# Tuning a minibinder against a TIGR02301 family protein

The target is a TIGR02301 family protein from Limoniibacter endophyticus.

Target sequence: MRALLCAGLLAPLPVHAQVPYEKELLRLAEILGSLHYLRNLCGEEGGIWRNEMQKLIEIEKPDEAHRSRMIANFNRGYRSYGELYRQCTPMAVQVIERYTEEGGKIAETMSGRYGP

Starting minibinder: MSAKLRRYMQIYLFLQFLRAAGGNNPEARRLLRRARQILNRLIDNVEGGDDDEEEDEEEMEEVLRLIRRIRRILEEEESEEEEERRRRRRRRRR

This is the structural model for those sequences.
Amino acid sequence: MRALLCAGLLAPLPVHAQVPYEKELLRLAEILGSLHYLRNLCGEEGGIWRNEMQKLIEIEKPDEAHRSRMIANFNRGYRSYGELYRQCTPMAVQVIERYTEEGGKIAETMSGRYGP
Amino acid sequence: MSAKLRRYMQIYLFLQFLRAAGGNNPEARRLLRRARQILNRLIDNVEGGDDDEEEDEEEMEEVLRLIRRIRRILEEEESEEEEERRRRRRRRRR
Repeated sequence: MRALLCAGLLAPLPVHAQVPYEKELLRLAEILGSLHYLRNLCGEEGGIWRNEMQKLIEIEKPDEAHRSRMIANFNRGYRSYGELYRQCTPMAVQVIERYTEEGGKIAETMSGRYGP
Repeated sequence: MSAKLRRYMQIYLFLQFLRAAGGNNPEARRLLRRARQILNRLIDNVEGGDDDEEEDEEEMEEVLRLIRRIRRILEEEESEEEEERRRRRRRRRR
């Protein structure tokens, strides 16, 4: 009896539906964390990129588990460069430029999803 | 959250990356300020329930025009920097 009644529950789990852009959101959170550290290191004051992370969570309204992963990725991004870059070197600037480009591409894709 | 508000906030985040890429170019910075001002109004209006669909679309079209101009400025600067590096390399090889 239970096996037969569960047949309808074998539908492709819409309750377990994919979180849209989960991979992109996690990477973006990590980038925001890295930019928060590196750009402060290079003279940008304040928490511009931390504030953008807070806004991203407010926009996407992830469930608790997904929010925790996004925050963990932000913190990982923040910590990734603390031991490597203690001063604003040309290499730190190059990393900033690369992450700025990658983050911009992710943000653009999310805003216009599946555009050219 | 509405799809419209989500889109506005995602574009606002994209503008932050454009600002970071533009550095100190004064024209790009001016255009970014205007785009952000318009987008802030759009966000505030939606959150406050004062949005007007026709007016919002006109303002969003202006934001998109500003973004295209900013991209053109940044692409032109990148091309000029690349050309200068090639000149310096040619001089060193001689």

All structures and binding effects described here are predicted by computation, and none has been measured.

## Along the target's helices

Round 1. What does I11→L do in the binder's first helix?

Prediction: Computed binding is essentially unchanged. Isoleucine only grazes target S111, and leucine rests against it more fully, with no evident benefit. The starting design remains the template, the best design so far and the one each round builds on.

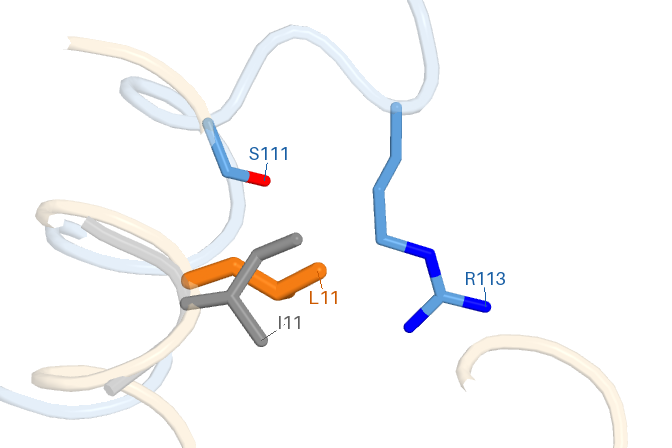
I11→L near target S111 and R113, with the old side chain gray, the new one orange and target residues blue. Dashes in these pictures mark polar contacts in a single prediction; the text goes by what most predictions agree on, which may be fewer bonds.

Round 2. How does the binder respond to L13→R + A20→M + R71→Y?

Prediction: The combination is expected to reduce affinity sharply. In the template, binder L13 lies against target E52 and A107, binder A20 meets target W49, and binder R71 forms a salt bridge with target E108. The mutant cannot be placed reliably on the target, so its contacts are unknown and no single mutation can be blamed.

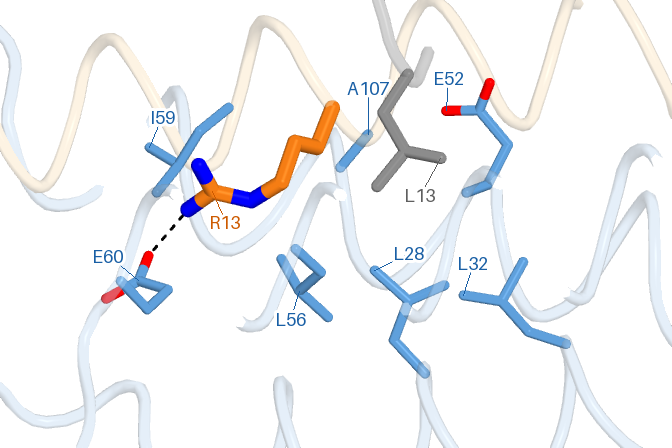
L13→R with target L28, L32, E52, L56, I59, E60 and A107.

Round 3. What about R71→Y alone, in the binder's third helix?

Prediction: This mutation is computed to be unfavorable. Tyrosine touches target E108 and hydrogen-bonds to it, but lacks the positive charge for a salt bridge. Losing that attraction probably accounts for the decline, and the template keeps arginine.

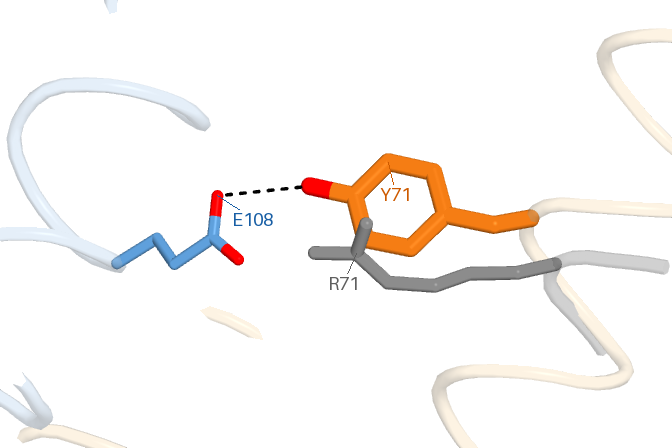
R71→Y beside target E108.

Round 4. What follows from Q16→R in the binder's first helix?

Prediction: Predicted binding is improved. Glutamine lies against target I48, W49 and E52. Arginine preserves those contacts and adds a salt bridge to E52, the likely source of the gain: its long stem can cover nonpolar surface while its tip meets the acid. R16 joins the template.

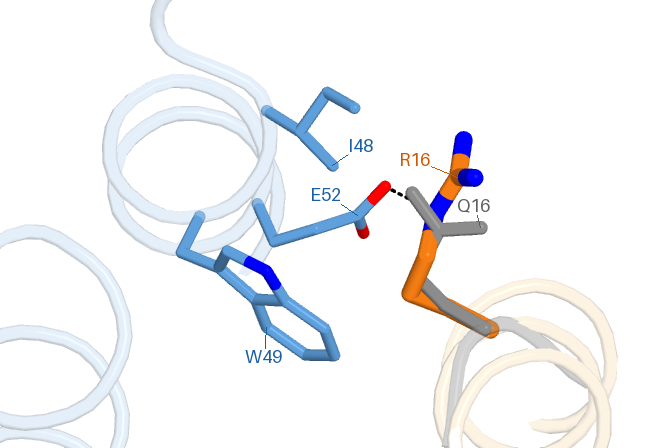
Q16→R with target I48, W49 and E52.

## Around target G104 and M110

Round 5. How does the binder fare with F14→W + F17→L + A21→T?

Prediction: The set is predicted to be strongly deleterious. Binder W14 keeps phenylalanine's contacts with target G104, A107 and E108, and binder T21 only brushes target T100 and E101. Binder L17 still meets target W49, T100, G103 and G104, but loses the ring's reach to L28, L32 and A107. An underfilled pocket is a plausible cause, although the mutations are not separated here.

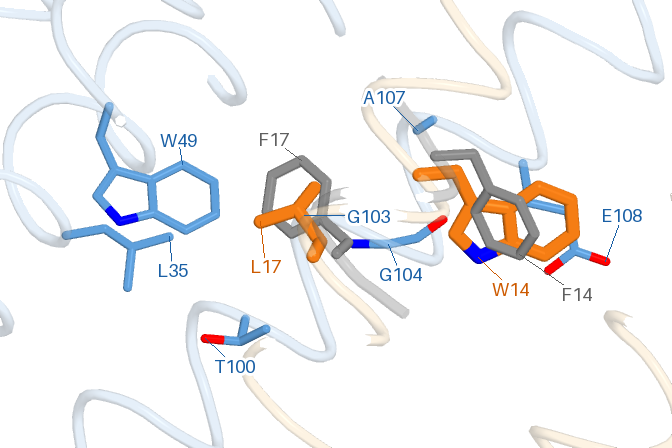
F17→L and F14→W with target L35, W49, T100, G103, G104, A107 and E108.

Round 6. What is the effect of Q10→L in the binder's first helix?

Prediction: This mutation is expected to enhance affinity. Glutamine touches target I59, M110 and S111 and hydrogen-bonds to E60. Leucine gives up I59 and E60 and sits against M110, S111 and Y114. Binder R6 and R7 also gain contact with target Y114, and R6 hydrogen-bonds to the backbone of target I59. Nonpolar packing here seems to outweigh the lost polar bond, and L10 is carried forward.

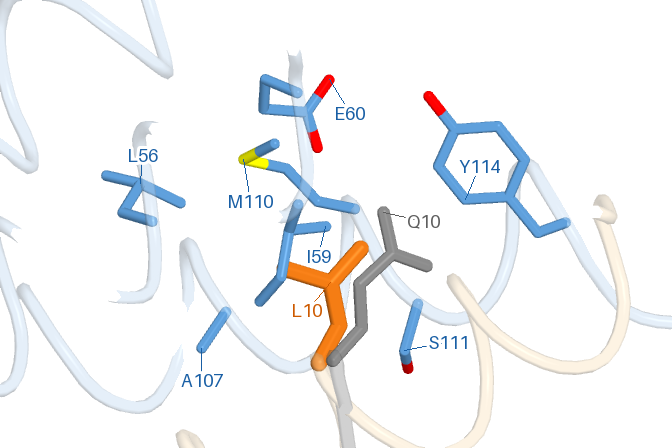
Q10→L among target L56, I59, E60, A107, M110, S111 and Y114.

Round 7. What happens when the binder takes F14→R + R16→W + A20→E?

Prediction: Predicted binding is reduced. Binder W16 retains contact with target I48, W49 and E52, but its link to E52 becomes a hydrogen bond instead of a salt bridge. Binder E20 pairs with target R39 while approaching the similarly charged E44, and binder R14 trades target G104 for A107. Any of these could contribute, and new salt bridges from binder R6 and R19 to target E60 and E44 do not rescue the set.

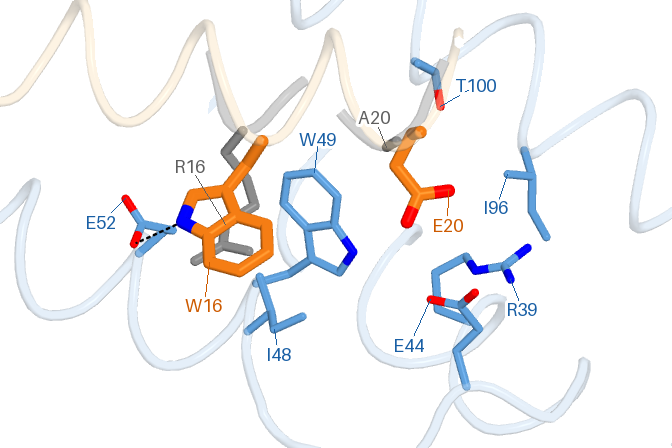
R16→W and A20→E with target R39, E44, I48, W49, E52, I96 and T100.

Round 8. How does F14→I by itself affect the binder?

Prediction: The swap is predicted to be neutral. Phenylalanine touches target G104 and E108, while isoleucine touches A107 and E108, suggesting that an aromatic ring is optional here. The template keeps F14.

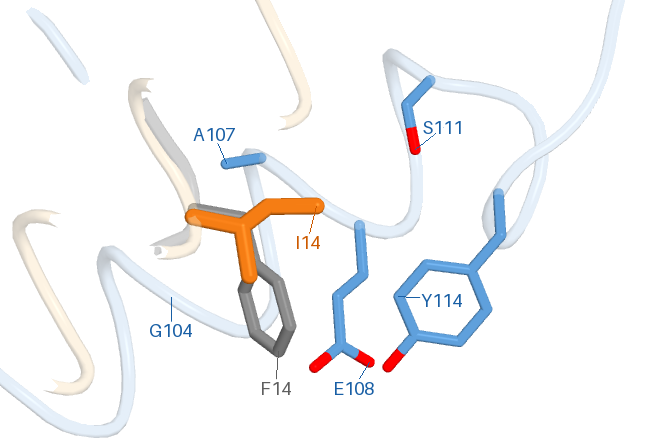
F14→I with target G104, A107, E108, S111 and Y114.

Round 9. What does F17→Y do to the binder?

Prediction: It is computed to be highly unfavorable. Phenylalanine fills a pocket formed by target L28, L32, L35, W49, T100, G103, G104 and A107. Tyrosine loses L32 and A107, and its hydroxyl gains no evident hydrogen bond. This largely nonpolar pocket appears to need a close match in both shape and chemistry.

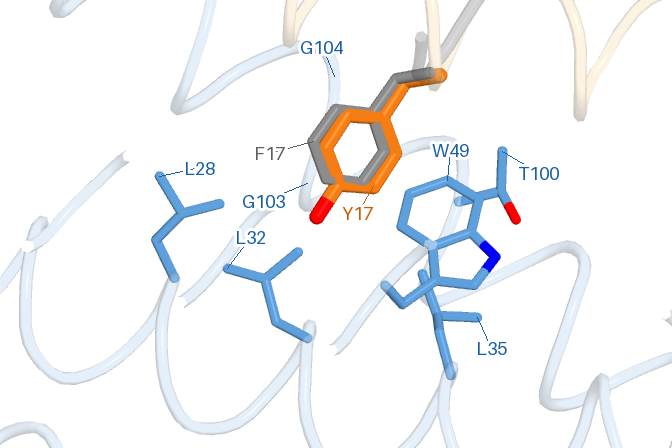
F17→Y amid target L28, L32, L35, W49, T100, G103 and G104.

## The two ends of the binding face

Round 10. Where does A3→M + R6→E + A20→I leave the binder?

Prediction: Predicted binding is greatly reduced, and no dependable bound arrangement emerges. In the template, binder A3 skims target Y114, binder R6 engages target I59 and Y114, and binder A20 rests on target W49. A glutamate at position 6 might repel the nearby target E60, but the cause remains unresolved.

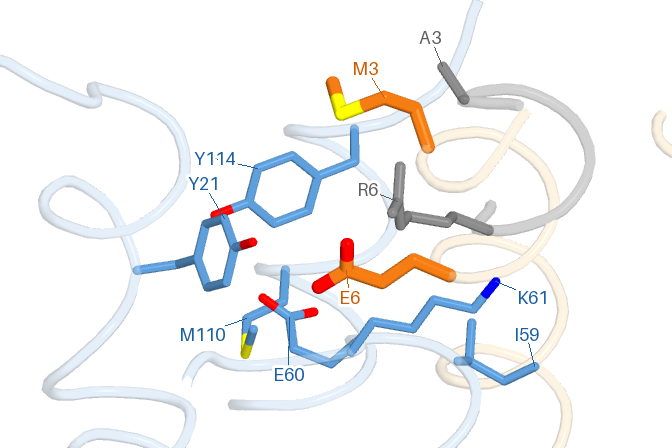
R6→E and A3→M with target Y21, I59, E60, K61, M110 and Y114.

Round 11. What comes of R6→V + F17→L + R71→E in the binder?

Prediction: Together these are expected to reduce affinity severely. The modelled complex is too uncertain to give new contacts. The set removes the arginine beside target I59, shrinks the side chain in the nonpolar pocket, and reverses the charge facing target E108. Each is a plausible cost, but their shares are unknown.

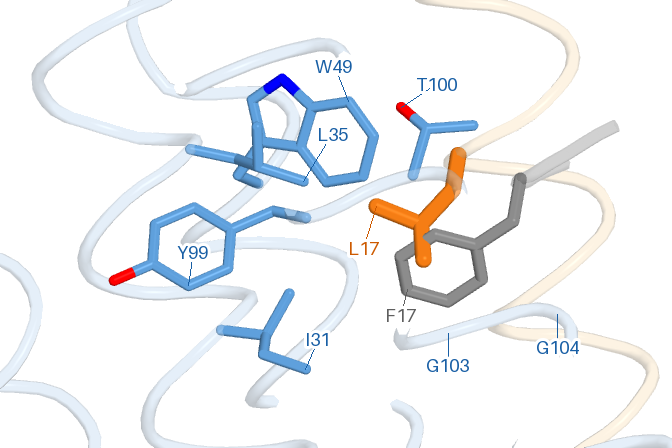
F17→L with target I31, L35, W49, Y99, T100, G103 and G104.

Round 12. How does the binder take A20→K on its own?

Prediction: The mutation is predicted to be markedly deleterious. Alanine simply touches target W49. Lysine keeps that contact and forms a salt bridge with target E44, but also brings its positive charge up against target R39. Farther away, binder L10 loses target Y114. Both bulk and repulsion may matter, since every larger residue tried here so far belongs to a design with weaker predicted binding.

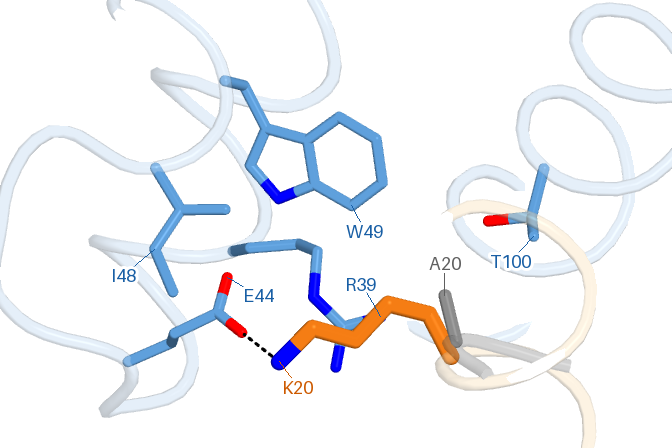
A20→K with target R39, E44, I48, W49 and T100.

Round 13. What does R7→Y change near the start of the binder?

Prediction: Predicted binding is about the same. Arginine lies along target Y114, G115 and P116, and tyrosine covers these and S111 as well. This edge of the interface seems to accept either side chain, and R7 stays in the template.

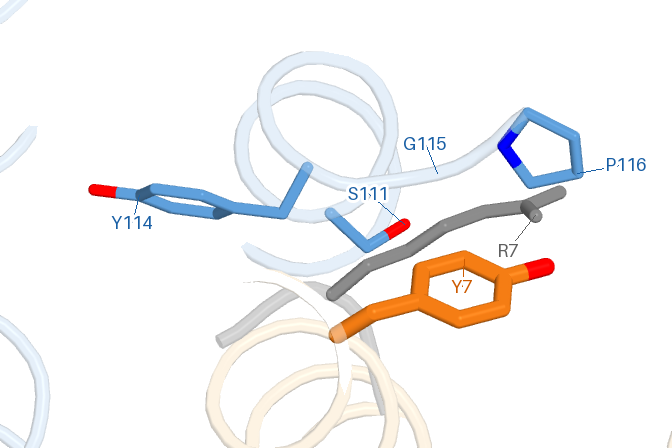
R7→Y with target S111, Y114, G115 and P116.

## From target I59 to E101

Round 14. What is the result of M9→I in the binder's first helix?

Prediction: This change is computed to be unfavorable. Both side chains touch target I59, while binder R6 exchanges its hydrogen bond to that residue's backbone for a salt bridge with target E60. The same exchange occurs in neutral round 8, so the contacts do not explain the loss. Flexible methionine may simply fit better than branched isoleucine.

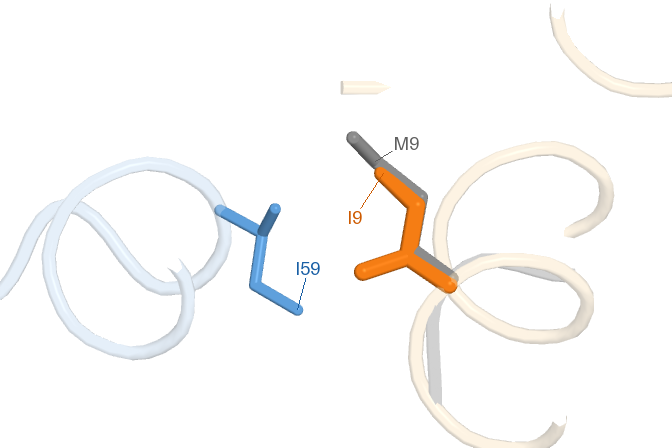
M9→I beside target I59.

Round 15. How does L13→A affect the binder?

Prediction: It is expected to reduce affinity substantially. Leucine spans target E52 and A107, whereas alanine hardly reaches E52. Binder F17 also loses target L35, and binder R6 loses its backbone hydrogen bond and its contact with target Y114. Leucine's nonpolar bulk probably helps seat the whole helix.

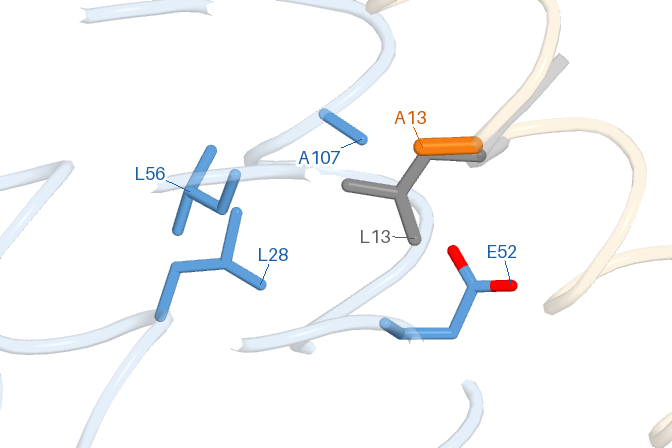
L13→A with target L28, E52, L56 and A107.

Round 16. What happens to the binder with M1→I + A20→L + R71→K?

Prediction: Predicted binding is reduced. Binder I1 keeps methionine's contacts with target I59 and K61, and binder K71 preserves the salt bridge to target E108. Binder L20 extends beyond target W49 to R39 and T100, while binder F17 loses target L32 and binder R7 loses target Y114. Crowding at position 20 would fit earlier rounds, but is not isolated here.

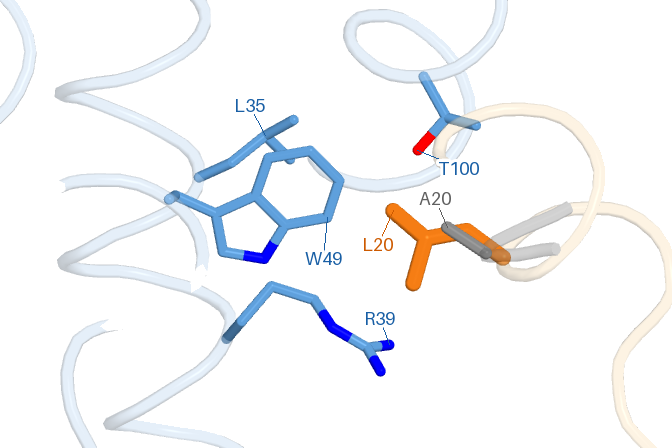
A20→L with target L35, R39, W49 and T100.

Round 17. How does the binder respond to F14→V + E59→L + E78→K?

Prediction: The combination is predicted to be beneficial. Binder V14 touches target A107 and E108, as isoleucine does in round 8. Binder position 59, in the third helix, has no lasting target contact before or after. On that same helix, K78 forms a salt bridge with target E101, where glutamate has no stable partner. This pairing is an appealing explanation, though no mutation can be credited individually. All three are carried forward.

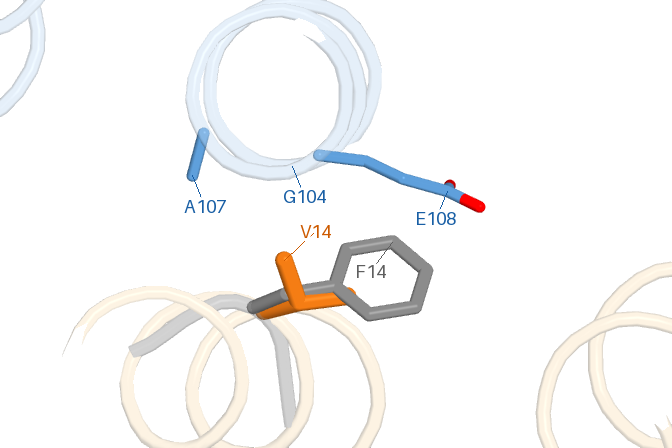
F14→V with target G104, A107 and E108.

## What the target wants from a binder

The best design carries Q10→L + F14→V + Q16→R + E59→L + E78→K. Its predicted binding is greatly improved over the start, and its interface is modelled with confidence.

Final sequence: MSAKLRRYMLIYLVLRFLRAAGGNNPEARRLLRRARQILNRLIDNVEGGDDDEEEDEELMEEVLRLIRRIRRILEEEKSEEEEERRRRRRRRRR

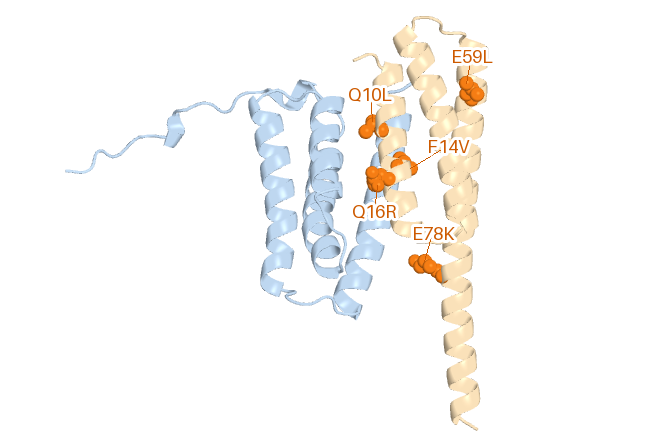
The whole final complex, with the target pale blue, the binder pale orange and side chains that differ from the start as orange spheres.

The predictions favor a nonpolar stripe along the binder's first helix. Binder F17 fills the pocket beside target L35 and W49, and binder L13 spans target E52 and A107. Binder L10 covers target M110 and S111, with binder M9 against target I59. Position 14 accepts smaller branched side chains, and positions 7 and 11 tolerate the substitutions tried.

Around that stripe, the predictions favor positive charges facing the target's glutamates. Binder R16 pairs with E52 and R71 with E108, both supported by single mutations. Binder R6 pairs with E60 and K78 with E101, though these positions are changed only in combinations.

The models argue against shrinking binder L13, branching M9, adding a hydroxyl to F17 or replacing R71 with an uncharged ring. They also favor keeping binder A20 small beside target W49 and R39, although only lysine is tested there alone.